User: The target is S-adenosylmethionine decarboxylase from Flavobacteriaceae.
Target sequence: MKKNNEKYIALKAEMFHFDTWLSTTNTDQLKHELETLLIDSGFNIVNFIEHNFPIKGYTAVWLLAESHLAIHTFPDQEKTYLQISSCNENKLAVLKQKIKIT
Starting binder: GKDEEDEKLWEESFREFFKELLKLLENAHKYAKKHGKKKPFKASFRSLFKNFKDFFKIFADYYGDNFDFDFDEFEDEFEDFFDKLMNS

Here is the predicted structure of the unmutated complex.
């Protein structure tokens, strides 16, 4: 059994949120750049799901243990909605500073 | 019409995605339970679903007249799933 060295954990899980619009709908670019962004921001990606809707775009979700990032493309409008929620305010702040994709 | 067929195809696709998402969350919950991380995972799962609600508001505003998707049904299903999962 791997031991967590923290003896005291916050009594309440608080979630911090960020959302933004991206100007790309290229799914290969989105997947590569967002995965790199998450790793560079200190997140651990524990799972990933994606789905192509037949008419209205692409959805992907990265599960980050106690966090998640999701995207939803609107290719007919050439934009993508990004949402992230995390219990880790500091990692989220780093992500917000590093996000460069358009 | 054609817009009605598109909405039905999209809804069927969303039901498939939703089932896969619930299955993935179930597996992640089993992992979190074994490793003593239930509270942070509980908050994250609720937040993920809230983010999908916010997405659907944007989606409905964007495609409004062409999409009459009843997200309340999926919200009820998620809450039932979530309650059962957290009590398992």
């Amino acid at each position: 059994m791997k031991k967590n060295n923290e003896k005291y954990i916050a009594l309440k899980a608080e979630m911090f949120h960020f959302d933004t619009w991206l100007s790309t709908t290229n799914t290969d670019q989105l997947k590569h750049e967002l995965e790199t962004l998450l790793i560079d921001s200190g997140f651990n990606i524990v799972n990933f799901i994606e789905h192509n809707f037949p008419i209205k775009g692409y959805t992907a979700v990265w599960l980050l243990a106690e966090s998640h990032l999701a995207i939803h493309t609107f290719p007919d409008q050439e934009k993508t909605y990004l949402q992230i929620s995390s219990c880790n305010e500091n990692k989220l702040a780093v992500l917000k500073q590093k996000i460069k994709i358009t | 019409g054609k817009d009605e067929e598109d909405e039905k195809l999209w809804e069927e696709s969303f039901r498939e995605f939703f089932k896969e998402l619930l299955k993935l969350l179930e597996n992640a919950h089993k992992y979190a339970k074994k490793h003593g991380k239930k509270k942070p995972f509980k908050a994250s799962f609720r937040s993920l679903f809230k983010n999908f609600k916010d997405f659907f508001k944007i989606f409905a505003d964007y495609y409004g007249d062409n999409f009459d998707f009843d997200f309340d049904e999926f919200e009820d299903e998620f809450e039932d799933f979530f309650d059962k999962l957290m009590n398992s």

Advisor: All structures here, and all verdicts on whether binding rises, falls or holds, are computed rather than measured.

User: If I adopt binder mutations F17->Q, L24->R, P40->Y and A43->S, are they worth keeping?

Advisor: No, predicted binding declines sharply, and the mutant has no reliable docked position. Originally, F17 rests on target I49, H51 and T59, and L24 on target N47, I49 and L63. Polar replacements may suit this largely greasy surface poorly, but four simultaneous mutations leave the cause open.

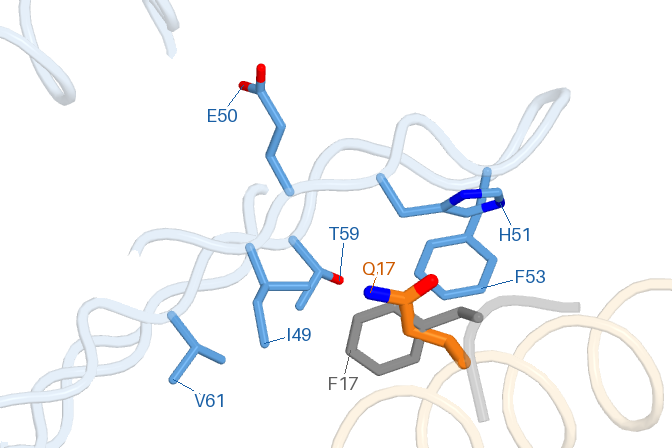
F17->Q near target I49, H51 and T59, with the old side chain gray, the new one orange and target residues blue. Here and below, any dashes link polar atoms that lie close in one sampled model; only those that persist from model to model count as bonds in the text.

User: How's binding affected by D6->E with L24->D?

Advisor: It isn't, really, in the predictions. E6 touches target I55 as D6 does. D24 loses target L63 but still reaches N47 and I49, so leucine seems dispensable here. The starting binder remains the working design.

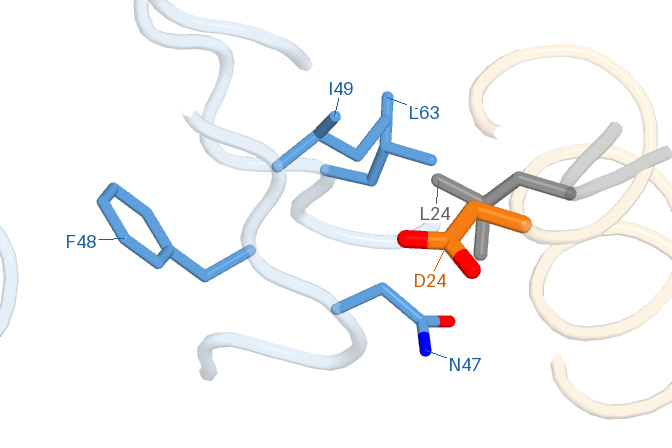
L24->D beside target N47, I49 and L63.

User: I'm considering ordering D6->L, E16->P, L24->T and F55->I together. Better or worse than the working design?

Advisor: Much worse; predicted binding drops, with no dependable complex to inspect. Proline at 16 could distort the first helix, and position 55 loses the ring that lies against target H72 and F74. Neither explanation is isolated.

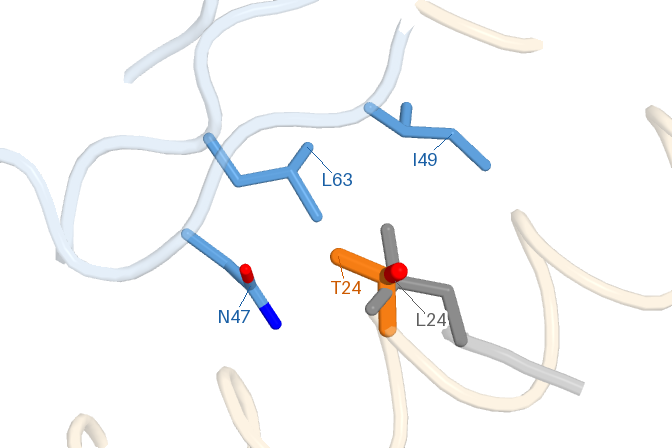
L24->T with target N47, I49 and L63.

User: Does A43->S with F67->W disrupt association?

Advisor: No, predicted association is unaffected. S43 keeps alanine's contact with target M15. In a binder loop, W67 reaches target I55 where F67 has no steady partner, but this brings no evident benefit.

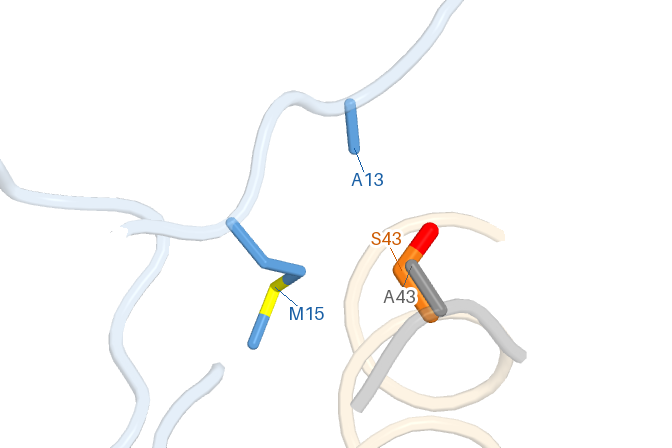
A43->S next to target M15.

User: A43->V with S47->T: keep or toss?

Advisor: Either, as modelled binding is about the same. Both positions still meet target M15, and T47 adds target H68, while binder S44 and N51 each lose a hydrogen bond. Gains and losses may cancel, and the working design stays.

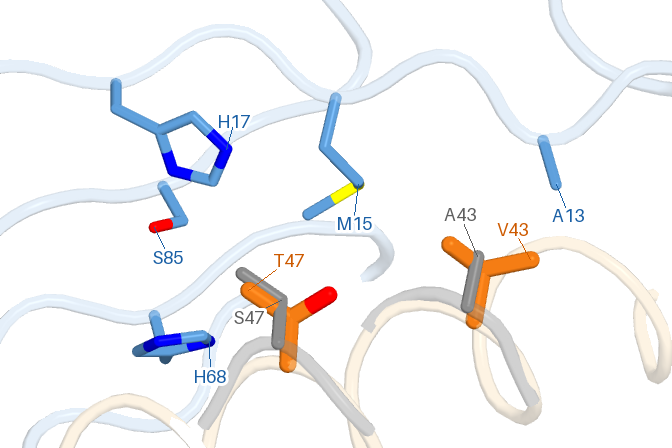
S47->T and A43->V near target M15 and H68.

User: Would K37->L be worth keeping?

Advisor: Not especially; predicted binding barely changes. K37 only grazes target E66 and L37 only grazes target A65, which suggests a peripheral position.

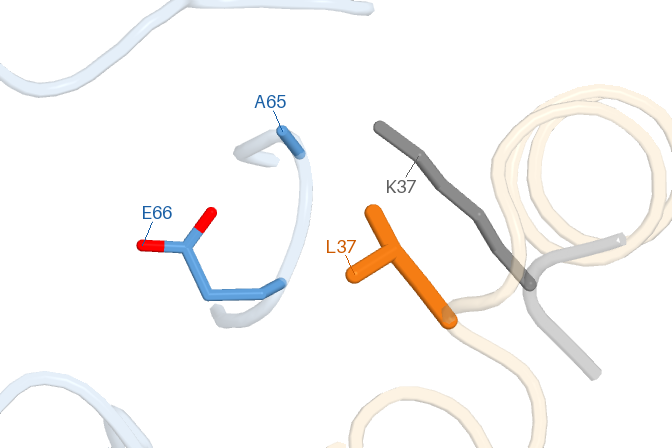
K37->L beside target A65 and E66.

User: What do F17->I and N51->Y do to binding?

Advisor: They lower it in the predictions. I17 keeps target I49 and adds V61, but loses H51 and T59. Y51 trades asparagine's hydrogen bonds to target H68 and S85 for one to H17. The binder shifts, and its first helix loses some contacts with target F53 and P54. Either the lost ring or the added bulk could be responsible.

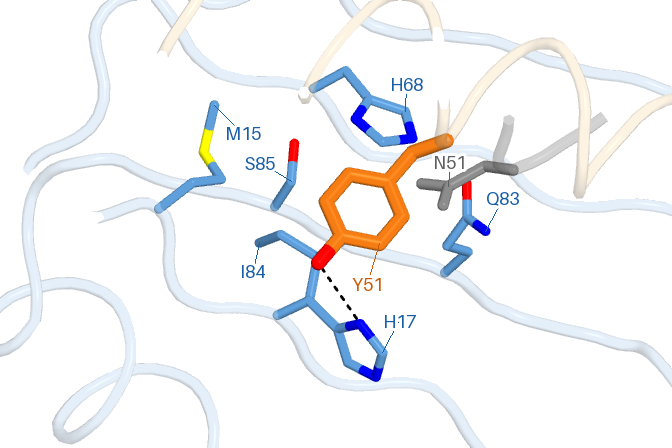
N51->Y among target H17, H68, Q83 and S85.

User: Does S47->Y bind better or worse than the working design?

Advisor: Neither, it's predicted to be about the same. Tyrosine keeps target M15 and adds H17, while binder F52 loses target V61. There appears to be room for a ring, but little reward.

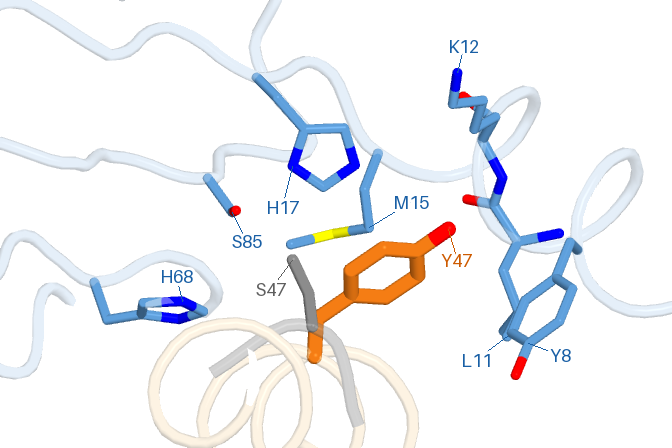
S47->Y near target M15 and H17.

User: Do E16->Y, F17->K, A43->P and F55->N disrupt association?

Advisor: Yes, severely, in the predictions, which settle on no trustworthy arrangement. Two interface phenylalanines become charged or polar, and a proline enters the second helix beside target M15. Any of these could contribute.

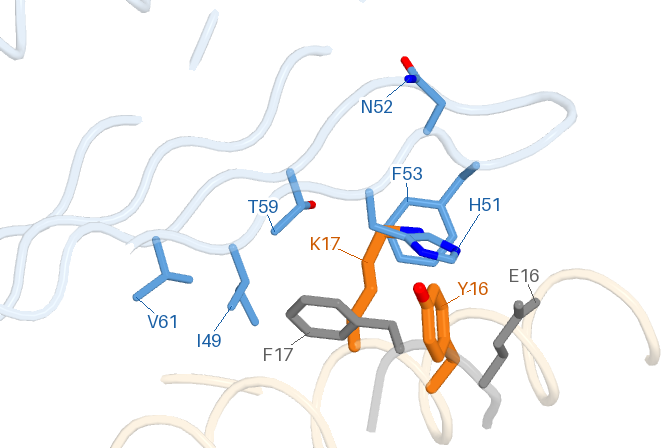
F17->K and E16->Y, overlaid on the earlier design's pose, near target I49, H51 and T59.

User: P40->E: keep or toss?

Advisor: Keep; predicted binding improves, and this becomes the working design. E40 retains proline's contact with target E66 and adds C87, while binder Y31 and K37 pick up target A65 and E66. Pairing two glutamates is no obvious gain, so the contacts explain little. Removing proline may let the second helix settle better.

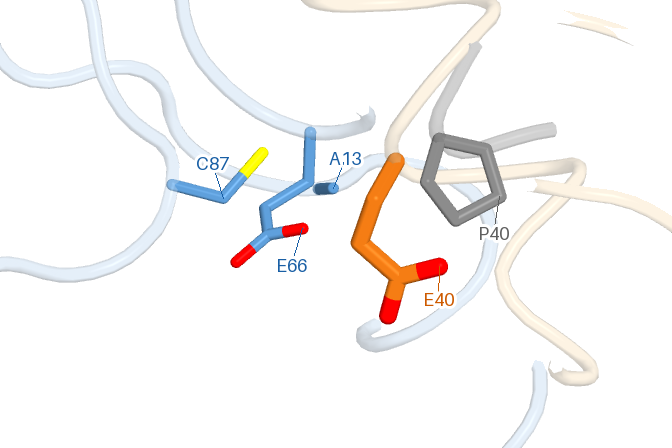
P40->E near target E66 and C87.

User: Would A28->S with Y62->I be worth adopting?

Advisor: Yes, predicted binding improves, and both join the working design. A28 hardly reaches target N47, whereas serine's hydroxyl can supply the hydrogen bond that now forms there. I62 keeps target F74 and Q77 but gives up tyrosine's contact with W21 and hydrogen bond to K79. The credit can't be divided between them.

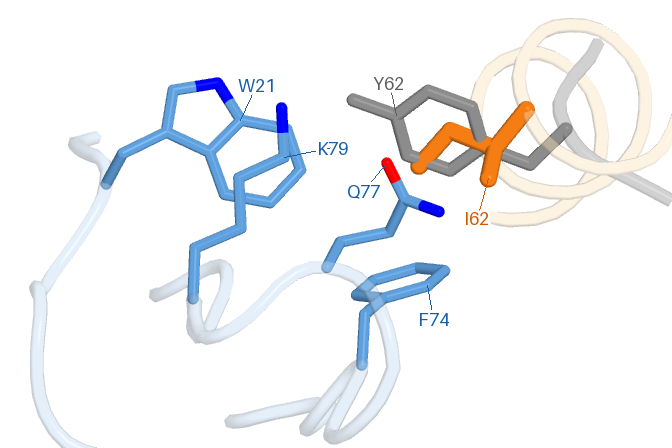
Y62->I among target W21, F74, Q77 and K79.

User: How's binding affected by W10->F, L24->M, S44->N and S47->A?

Advisor: Positively, according to the predictions, so all four carry forward. F10 keeps target F53 and adds K56. Flexible M24 extends beyond target N47 and I49 to V61 and L63, plausibly covering that hydrophobic patch better. N44 keeps serine's hydrogen bond to target H68 and adds one to the S67 backbone. A47 still touches target M15, though binder S28 loses its bond to target N47. No single mutation can claim the gain.

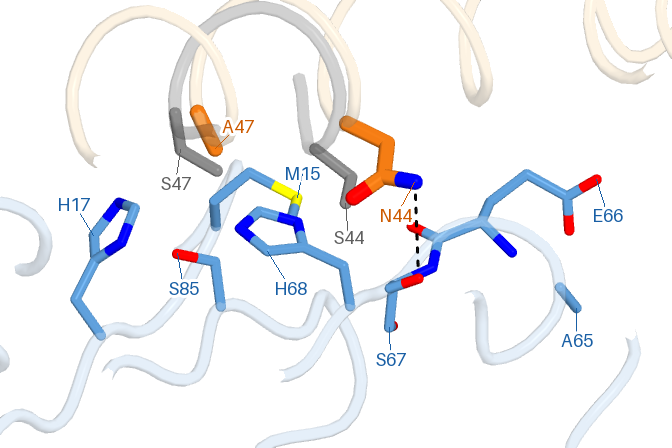
S44->N and S47->A near target M15, S67 and H68.

User: If I order M24->W, should I expect better or worse binding?

Advisor: Worse; predicted binding drops, so M24 stays. Tryptophan keeps all of methionine's partners and adds hydrogen bonds to target N47 and the F48 backbone. The contacts don't explain the decline, though the rigid ring may fit awkwardly against these strands.

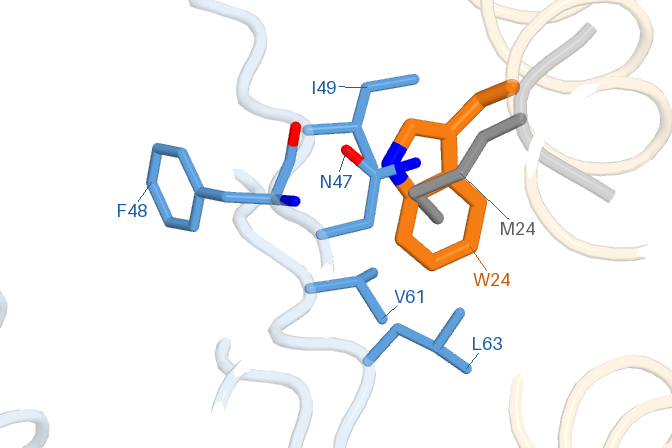
M24->W against target N47, F48, I49, V61 and L63.

User: Does S13->H with F55->I disrupt association?

Advisor: Yes, predicted association weakens. H13 still hydrogen-bonds to target H51 and adds F53, but loses serine's backbone hydrogen bond. I55 keeps target H72 and F74 and adds Y81, though a branched side chain may match those rings less well than a flat one. This pair alone can't show which mutation matters.

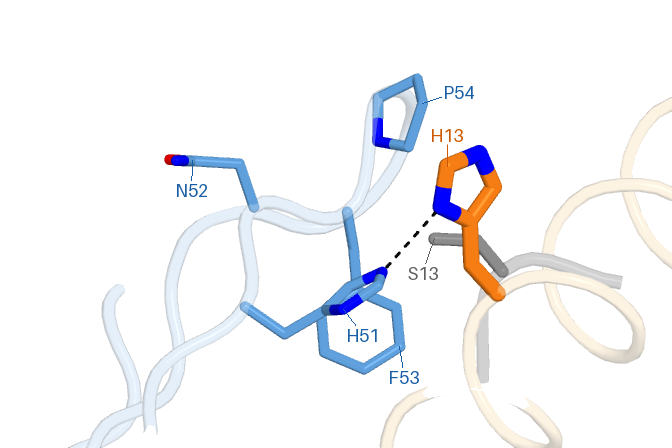
S13->H beside target H51, F53 and P54.

User: K84->E: keep or toss?

Advisor: Either; computed binding is unaffected, and the working design retains K84. Neither side chain, on the third helix, steadily touches the target, which probably explains why the charge reversal matters so little.

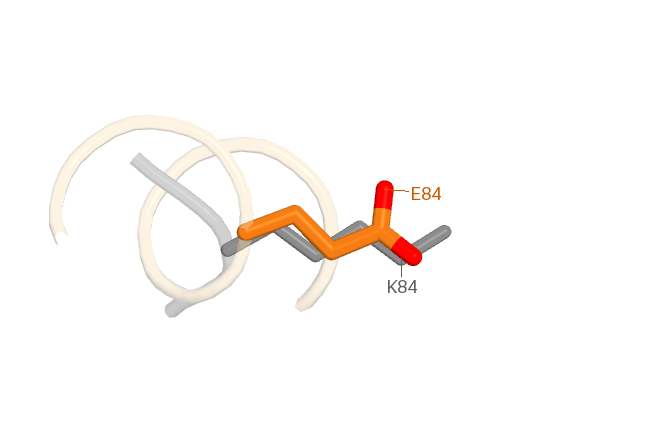
K84->E, with no target residue near enough to draw.

User: Would E16->Q, E40->A, L48->Y and Y63->I be worth keeping?

Advisor: No, predicted binding declines steeply. Y63 lies against target K56 and F74 and hydrogen-bonds to D76, whereas I63 has no steady contact. That is a plausible cause, but not an isolated one. Y48 also reaches beyond target H68 to V61, which binder F52 loses. Q16 still only brushes target H51, and A40 still meets target E66.

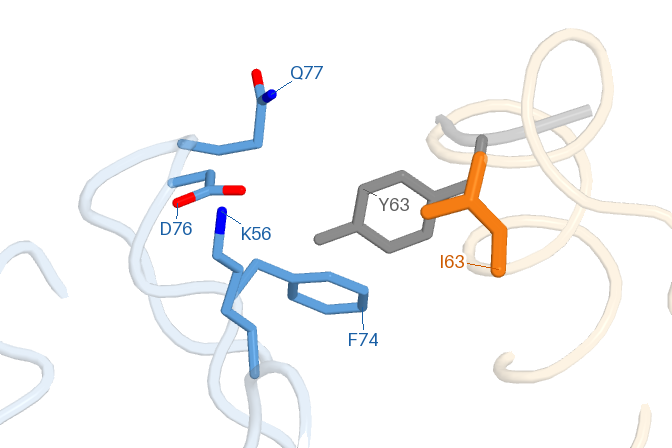
Y63->I near target K56, F74 and D76.

User: How's binding affected by S13->H alone?

Advisor: It isn't, really, as modelled, so S13 stays. Histidine again trades the backbone hydrogen bond to target H51 for packing on H51 and F53. Since that is tolerated, the earlier pair's decline points to F55->I.

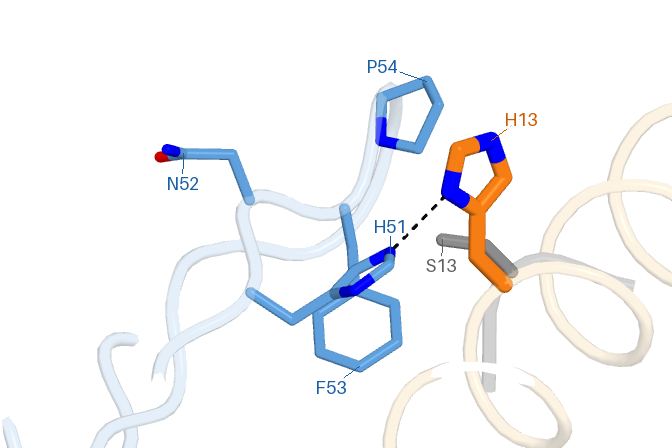
S13->H with target H51, F53 and P54.

User: Which design is best overall?

Advisor: The working design carrying W10->F, L24->M, A28->S, P40->E, S44->N, S47->A and Y62->I. It is predicted to bind far better than the starting binder, with a confidently modelled interface.
Final sequence: GKDEEDEKLFEESFREFFKELLKMLENSHKYAKKHGKKKEFKANFRALFKNFKDFFKIFADIYGDNFDFDFDEFEDEFEDFFDKLMNS

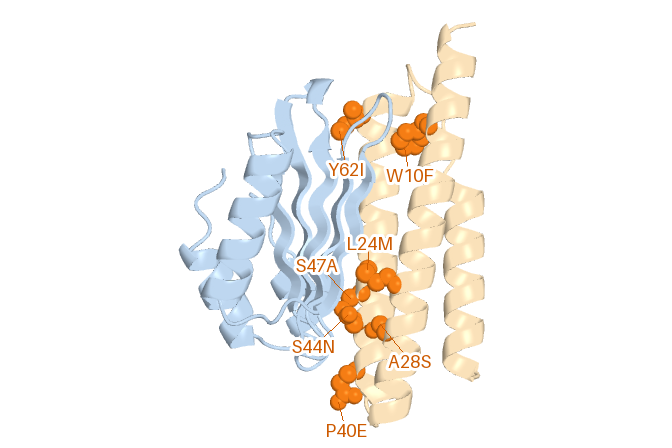
The final complex, with the target pale blue, the binder pale orange and side chains that differ from the start as orange spheres.

User: What does this target want from a binder?

Advisor: The predictions favor two helices laying hydrophobic side chains across its strands. On the first, binder F10, F14 and F17 gather around target F53, while F17, L21 and M24 cover target I49. On the second, binder F52 meets target V61 and H72, and F55, I58 and I62 meet target F74. The case for a ring is clearest at 55; mutants lacking F17 also fare worse, but always carry other mutations.

Polar groups complete the favored interface: binder N44 bonds to target S67 and H68, N51 to target H68, Q83 and S85, and Y63 to target D76. Glutamate is preferred over proline at binder position 40, while 6, 13, 37, 43, 47 and 84 tolerate some variation.

The predictions argue against tryptophan at 24 and isoleucine at 55 and, less directly, against helix prolines, polar replacements for F17 or F55, and losing Y63. Extra contacts alone do not reliably improve predicted binding.